# Shaping a nanobody against pistil-specific extensin-like protein

A tyrosine sits amid the binding site on this flowering-plant target, pistil-specific extensin-like protein. It shares a surface of strands with a phenylalanine, a glutamine and several aliphatic side chains, bordered by polar loops.

Target sequence: PPTPTLPPRSFVAVQGVVYCKSCKYVGIPTLLGASPLSGAVVELKCKSSKIKEVLLTTTDKHGYFFVMAPKTVTSYGAHKCRISLVSSRLKKCKKATNLNFGAVGSPLFNPVPLTIGKLPYLIYSVGPFAFEAEKKCYPY

Starting nanobody: QVQLQESGGGLVQAGGSLRLSCAASGNTEAILSVGWYRQAPGKEREFVAAIFGESYTDYADSVKGRFTISRDNAKNTVYLQMNSLKPEDTAVYYCASLMQPYWGQGTQVTVSS

In silico complex, binder last:
């Protein structure tokens, strides 16, 4: 009998959202009062990539990012990929937090299949992630 | 808990236009990444259009140039503007939030000759 067919390989894309936490909650793992953070830089790093390839993207005005991995990365290697926070352009909100592993690097979750430009993709999701202020603010 | 509600379907003559809406409730992230899909009787569900954040959209070849996906964040709603409709566009249209996939109930579009 014929061997079972393997599922087809898909390319990899990753999406997520980044927030600026309310300064009232510095050090507390909550998004209460948080706002979307535009211009945050995140990185995608995959072990199966060529040496030192790191793919950067930035969040839009809604705090959303979408990044397509290099075509050398397929769904079979997605478990070797991580998304992490790099920097924030907002002066009052520059300290990366580890919410949902954003500081140490998040694995990829919840793929959905989608054909983009006639190519089969799995779109993974991460986060939400957050930056916070350096110091907690007080009502005075 | 996210809920998606499609609306705007109906009966239209070939060459006509409709605008479908996909309104989200439960959170504001649901509409940041949305896909529209359609399913005609006896056929598999097929991709129509997707919007990812502010700047990335994609369309099935069969609808490029005729359909436009857009989002109104203030209304927590994604739209599918469908122009130059053909009988082949007849289907139930579904929206889906793509980050934690939630599906709407669907809205019927019927395009008559």

Every structure here, and every gain or loss in binding, comes from computation rather than experiment. Residues are numbered sequentially along each chain, not by an antibody scheme. Each step swaps nanobody residues in the baseline, the best design so far, and is ranked against it.

## Step 1: E29Y, S33A and F52Y

Problem: In CDR1, E29 hydrogen-bonds to target Y19, and S33 bonds to target Q15 while resting on Y64. In CDR2, F52 lies against target Y64, F66 and L114. What do these swaps do together?

Solution: The design ranks higher and becomes the baseline. Y29 only grazes Y19, A33 keeps the Y64 contact, and Y52 keeps all three partners. Elsewhere, nanobody Y37 gains a hydrogen bond to the backbone of target P113. Both CDR1 bonds seem dispensable, though no single swap can take the credit.

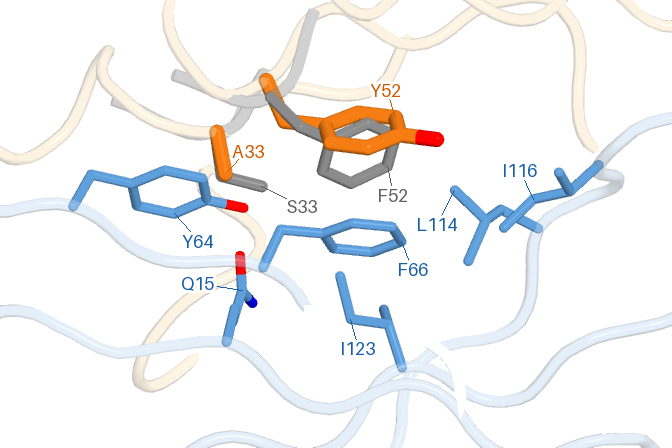
F52Y and S33A near target Q15, Y64, F66 and L114, with old side chains gray, new ones orange and target residues blue. Here and below, any dashes link polar atoms that lie close in one sampled model; the text counts only contacts that most of the models share.

## Step 2: G53S and D58N

Problem: In CDR2, G53 brushes target D60 and Y64, and D58 rests on target I116. How do a serine and an uncharged amide fare?

Solution: They rank far lower, with no reliable binding arrangement. Serine may crowd the space glycine leaves, but either swap could be responsible.

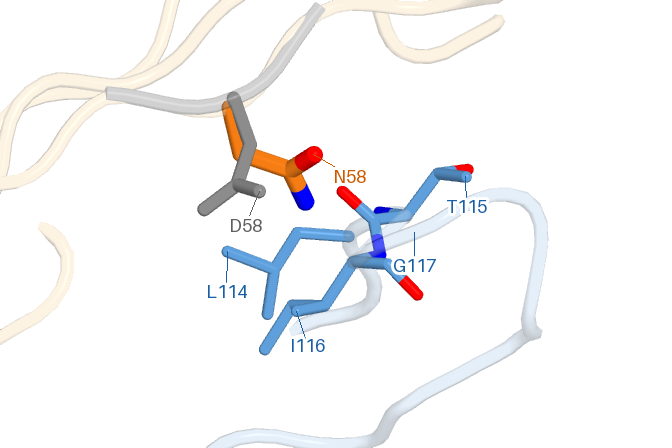
D58N laid onto the baseline pose, near target L114, T115 and I116.

## Step 3: Y29F, L32G and G53D

Problem: Y29 skims target Y19, L32 in CDR1 sits against target H62 and Y64, and G53 lies by target D60. What follows from swapping all three?

Solution: The ranking falls far lower, and the docking becomes uncertain. Glycine removes the leucine's packing, and aspartate brings negative charge toward D60. Either might hurt, but the effects cannot be separated.

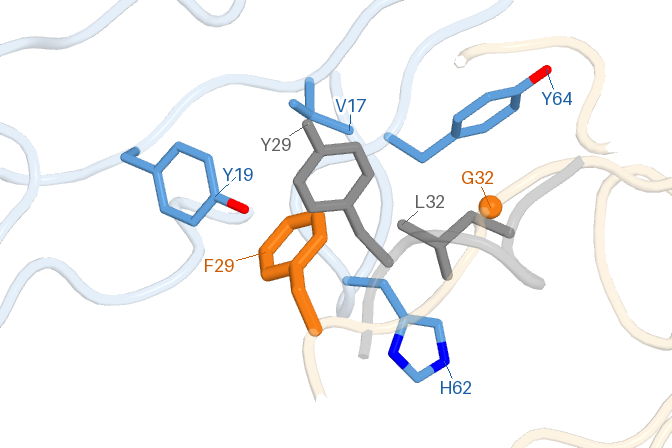
L32G and Y29F laid onto the baseline pose, near target V17, Y19, H62 and Y64.

## Step 4: L32F

Problem: L32 meets the rings of target H62 and Y64. What happens with a ring of its own?

Solution: This variant ranks far lower and has no trustworthy placement. Phenylalanine is also hydrophobic, so its larger, flatter shape is the likely difficulty.

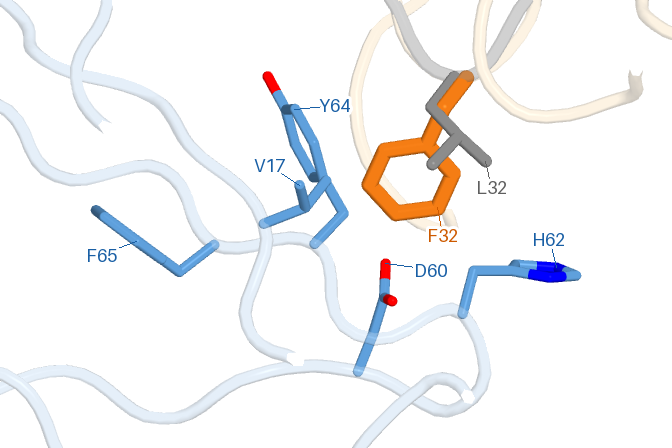
L32F laid onto the baseline pose, near target V17, H62 and Y64.

## Step 5: Y56D

Problem: Y56 in CDR2 touched target F66 in the starting design but now has no consistent partner. What does aspartate do here?

Solution: It ranks far lower, leaving the complex ill-defined. Lost contacts do not explain this. Perhaps a short, charged side chain is poorly suited to the nonpolar surface around F66.

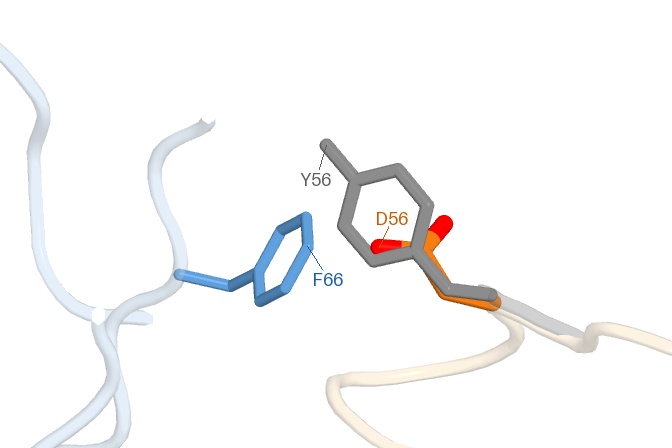
Y56D laid onto the baseline pose, near target F66.

## Step 6: G53A

Problem: G53 makes only faint contact with target D60 and Y64. What is the effect of one added methyl group?

Solution: The design ranks far lower, without a dependable pose. The loop may lack room for a side chain or need a backbone bend that favors glycine. Either would also fit steps 2 and 3.

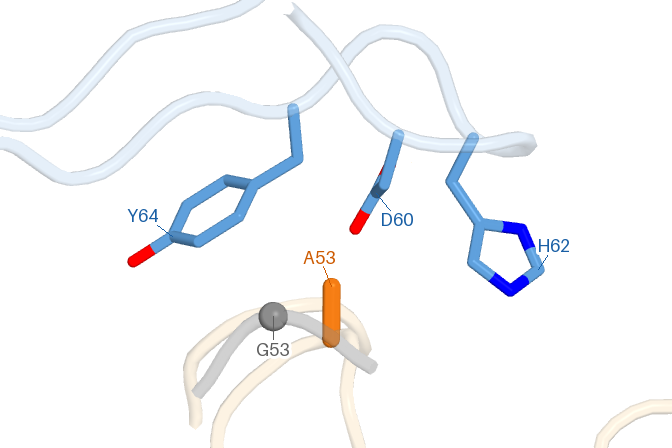
G53A near target D60, H62 and Y64.

## Step 7: Y52F, D58Y and M99L

Problem: Y52 covers target Y64, F66 and L114, and D58 touches target I116. M99 in CDR3 lies across target Q15, V17 and Y64. How does a more hydrophobic trio compare?

Solution: It ranks lower. F52 adds target Q15 and I123, Y58 adds L114, and L99 keeps methionine's three partners. Meanwhile, nanobody A33 leaves Y64 and Y37 loses its hydrogen bond. The contacts point to no clear culprit, but extra packing evidently does not guarantee better predicted binding.

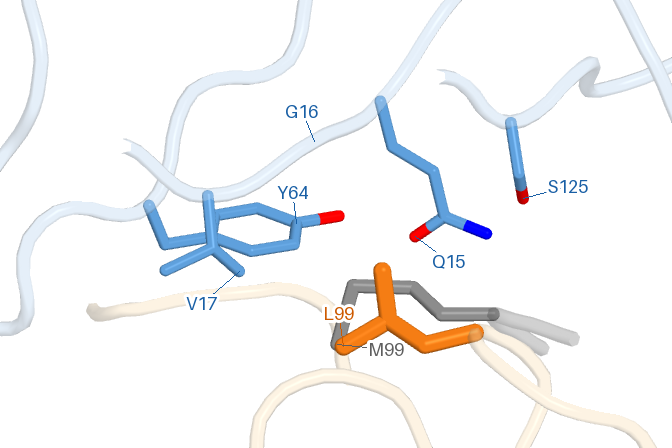
M99L near target Q15, V17, Y64 and S125.

## Step 8: L32Y

Problem: L32 is still in contact with target H62 and Y64. How does a ring bearing a hydroxyl do?

Solution: Tyrosine ranks far lower, and no convincing complex emerges. Taken with the phenylalanine and glycine variants, this suggests a space that suits leucine's size and branching.

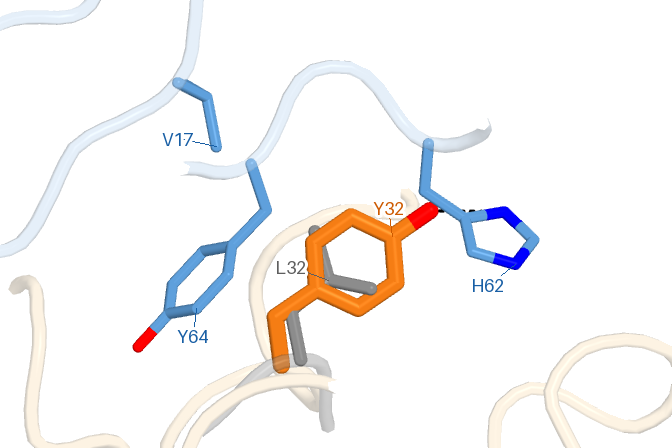
L32Y near target V17, H62 and Y64.

## Step 9: Y52M and G53I

Problem: Y52 spans target Y64, F66 and L114, while G53 grazes target D60 and Y64. What comes of two aliphatic replacements?

Solution: The pair ranks far lower, with its position on the target unresolved. Since even alanine is costly at 53, isoleucine could account for this alone, so little can be said about methionine.

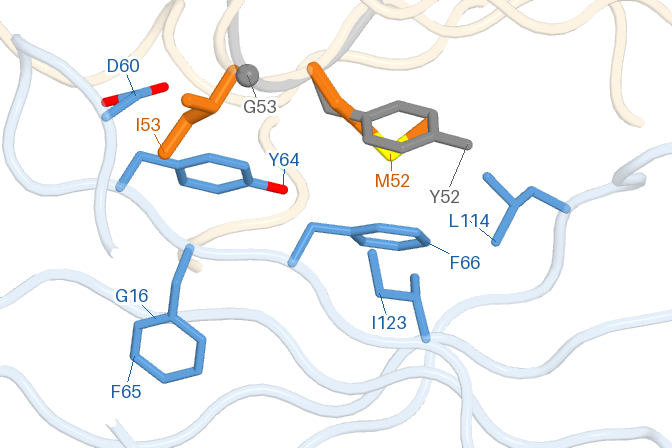
Y52M and G53I laid onto the baseline pose, near target D60, Y64, F66 and L114.

## Step 10: Y56R

Problem: Y56 has no lasting hold on the target. What changes with a long, positively charged side chain?

Solution: Arginine ranks higher and joins the baseline. R56 packs against target F66, although nanobody E54 loses touch with target K61. Arginine's long chain and flat tip can lie along an aromatic ring, which may be what aspartate cannot offer.

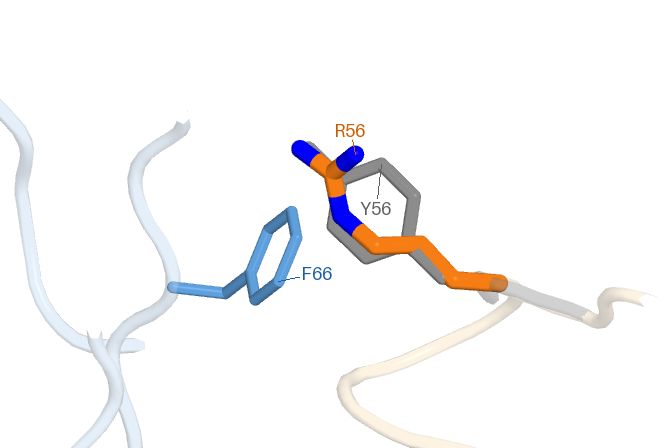
Y56R near target F66.

## Step 11: S55T and D58P

Problem: S55 in CDR2 has no regular target partner, and D58 leans on target I116. What do threonine and proline bring?

Solution: The design ranks about level, so the baseline stays. T55 remains unengaged, and P58 touches target L114 instead of I116. Nanobody Y29 gains target V17 and P128, while Y37 loses V112 and P113. These gains and losses may cancel.

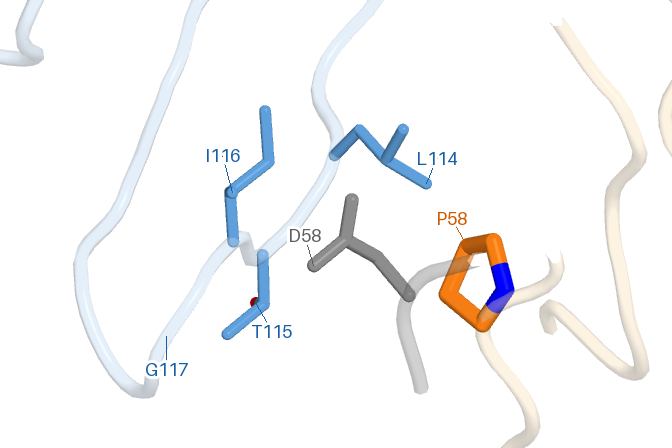
D58P near target L114, T115 and I116.

## Step 12: A33S

Problem: A33 sits against target Y64. What happens when the original serine returns?

Solution: Serine ranks lower. It regains the hydrogen bond to target Q15 but gives up the Y64 contact, and nanobody Y37 loses its bond to target P113. The new bond may not repay the cost of taking a hydroxyl away from water. This suggests that alanine contributes to the gain in step 1.

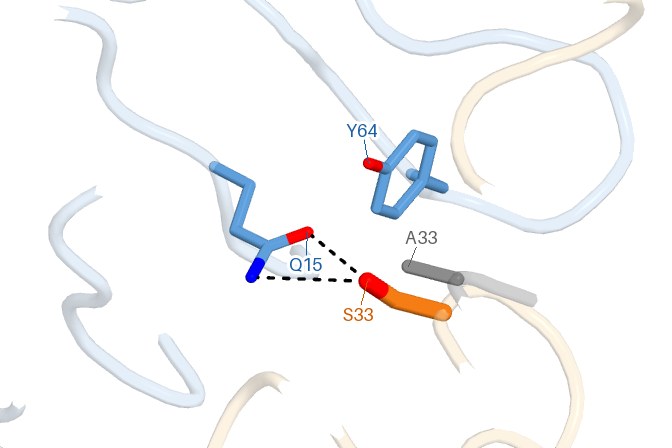
A33S near target Q15 and Y64.

## Step 13: E54D

Problem: E54 in CDR2 presses against target D60, close to a like charge. How does a shorter acid fare?

Solution: It ranks far lower and yields no credible docking. Glutamate's extra carbon may allow it to pack while turning its charge away from D60, a freedom aspartate would lack.

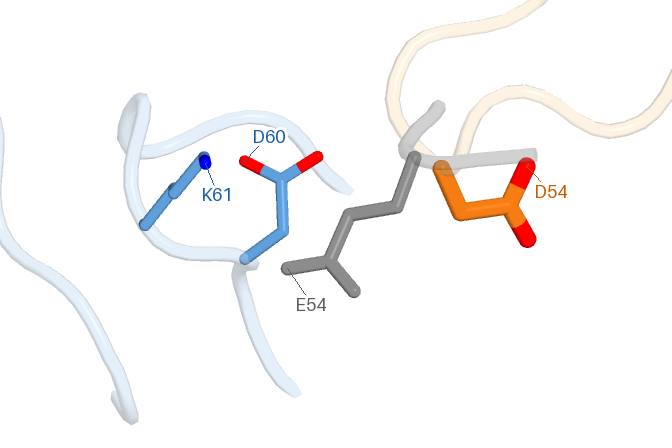
E54D laid onto the baseline pose, near target D60 and K61.

## Step 14: Y52S, D58Y and L98H

Problem: Y52 now rests on target F66 and L114, and D58 on target I116. L98 in CDR3 makes a backbone hydrogen bond with target Q15. What do these swaps do in combination?

Solution: Together they rank far lower, and the binding arrangement is in doubt. Removing the ring at 52 is a plausible cause, but the other two swaps may contribute.

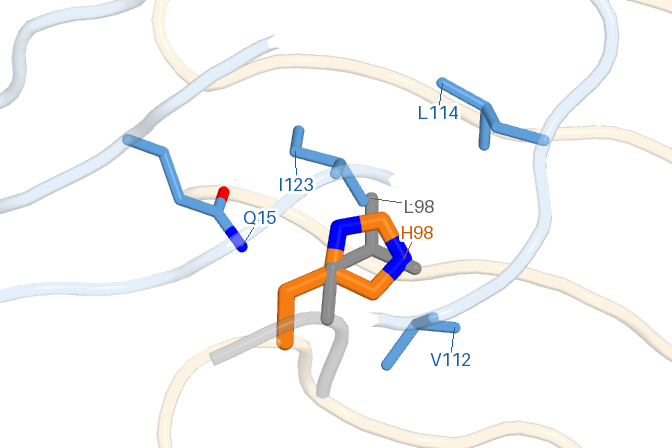
L98H laid onto the baseline pose, near target Q15, V112, L114 and I123.

## Step 15: R56F and D58P

Problem: R56 lies along target F66, and D58 touches target I116. What happens when both charges give way to nonpolar rings?

Solution: The design ranks higher and becomes the baseline. The nanobody shifts, with F56 reaching target F66, L114 and I116, and P58 meeting L114. Y29 gains target V17 and P128, while A33 leaves Y64. Fuller coverage of the hydrophobic patch probably helps. Proline brings no net gain alongside S55T in step 11, which hints at a role for phenylalanine, but neither swap is tested alone.

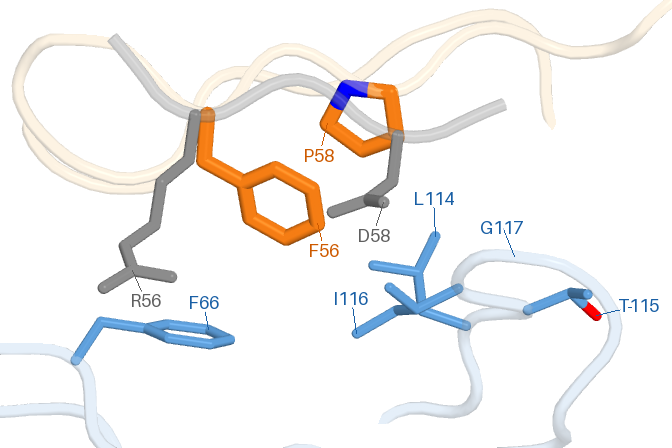
R56F and D58P near target F66, L114 and I116.

## The resulting design

The best design overall comes from step 15. It carries E29Y, S33A, F52Y, Y56F and D58P relative to the start, ranks far higher than that design, and has a confidently predicted interface.

Final nanobody: QVQLQESGGGLVQAGGSLRLSCAASGNTYAILAVGWYRQAPGKEREFVAAIYGESFTPYADSVKGRFTISRDNAKNTVYLQMNSLKPEDTAVYYCASLMQPYWGQGTQVTVSS

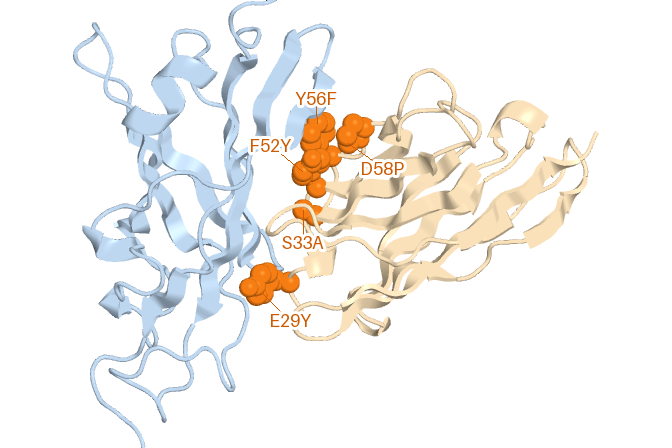
The whole final complex, with the target pale blue, the nanobody pale orange and side chains that differ from the start as orange spheres.

## What this target wants from a binder

The predictions favor broad nonpolar coverage of target F66, L114 and I116, supplied by nanobody Y52, F56 and P58 together with framework F47. Nearby, M99 spreads over target Q15, V17 and Y64, backbone hydrogen bonds from L98 and M99 secure CDR3, and Y29 covers target V17, Y19 and P128.

Around target D60, H62 and Y64, the predictions favor a close fit: leucine at nanobody position 32, glycine at 53 and glutamate at 54. At 33, alanine is preferred to serine despite the lost hydrogen bond.

They disfavor aromatic rings at 32, every side chain tried at 53, and aspartate at 54 or 56. Position 52 seems best kept aromatic, although its non-aromatic replacements appear only alongside other swaps.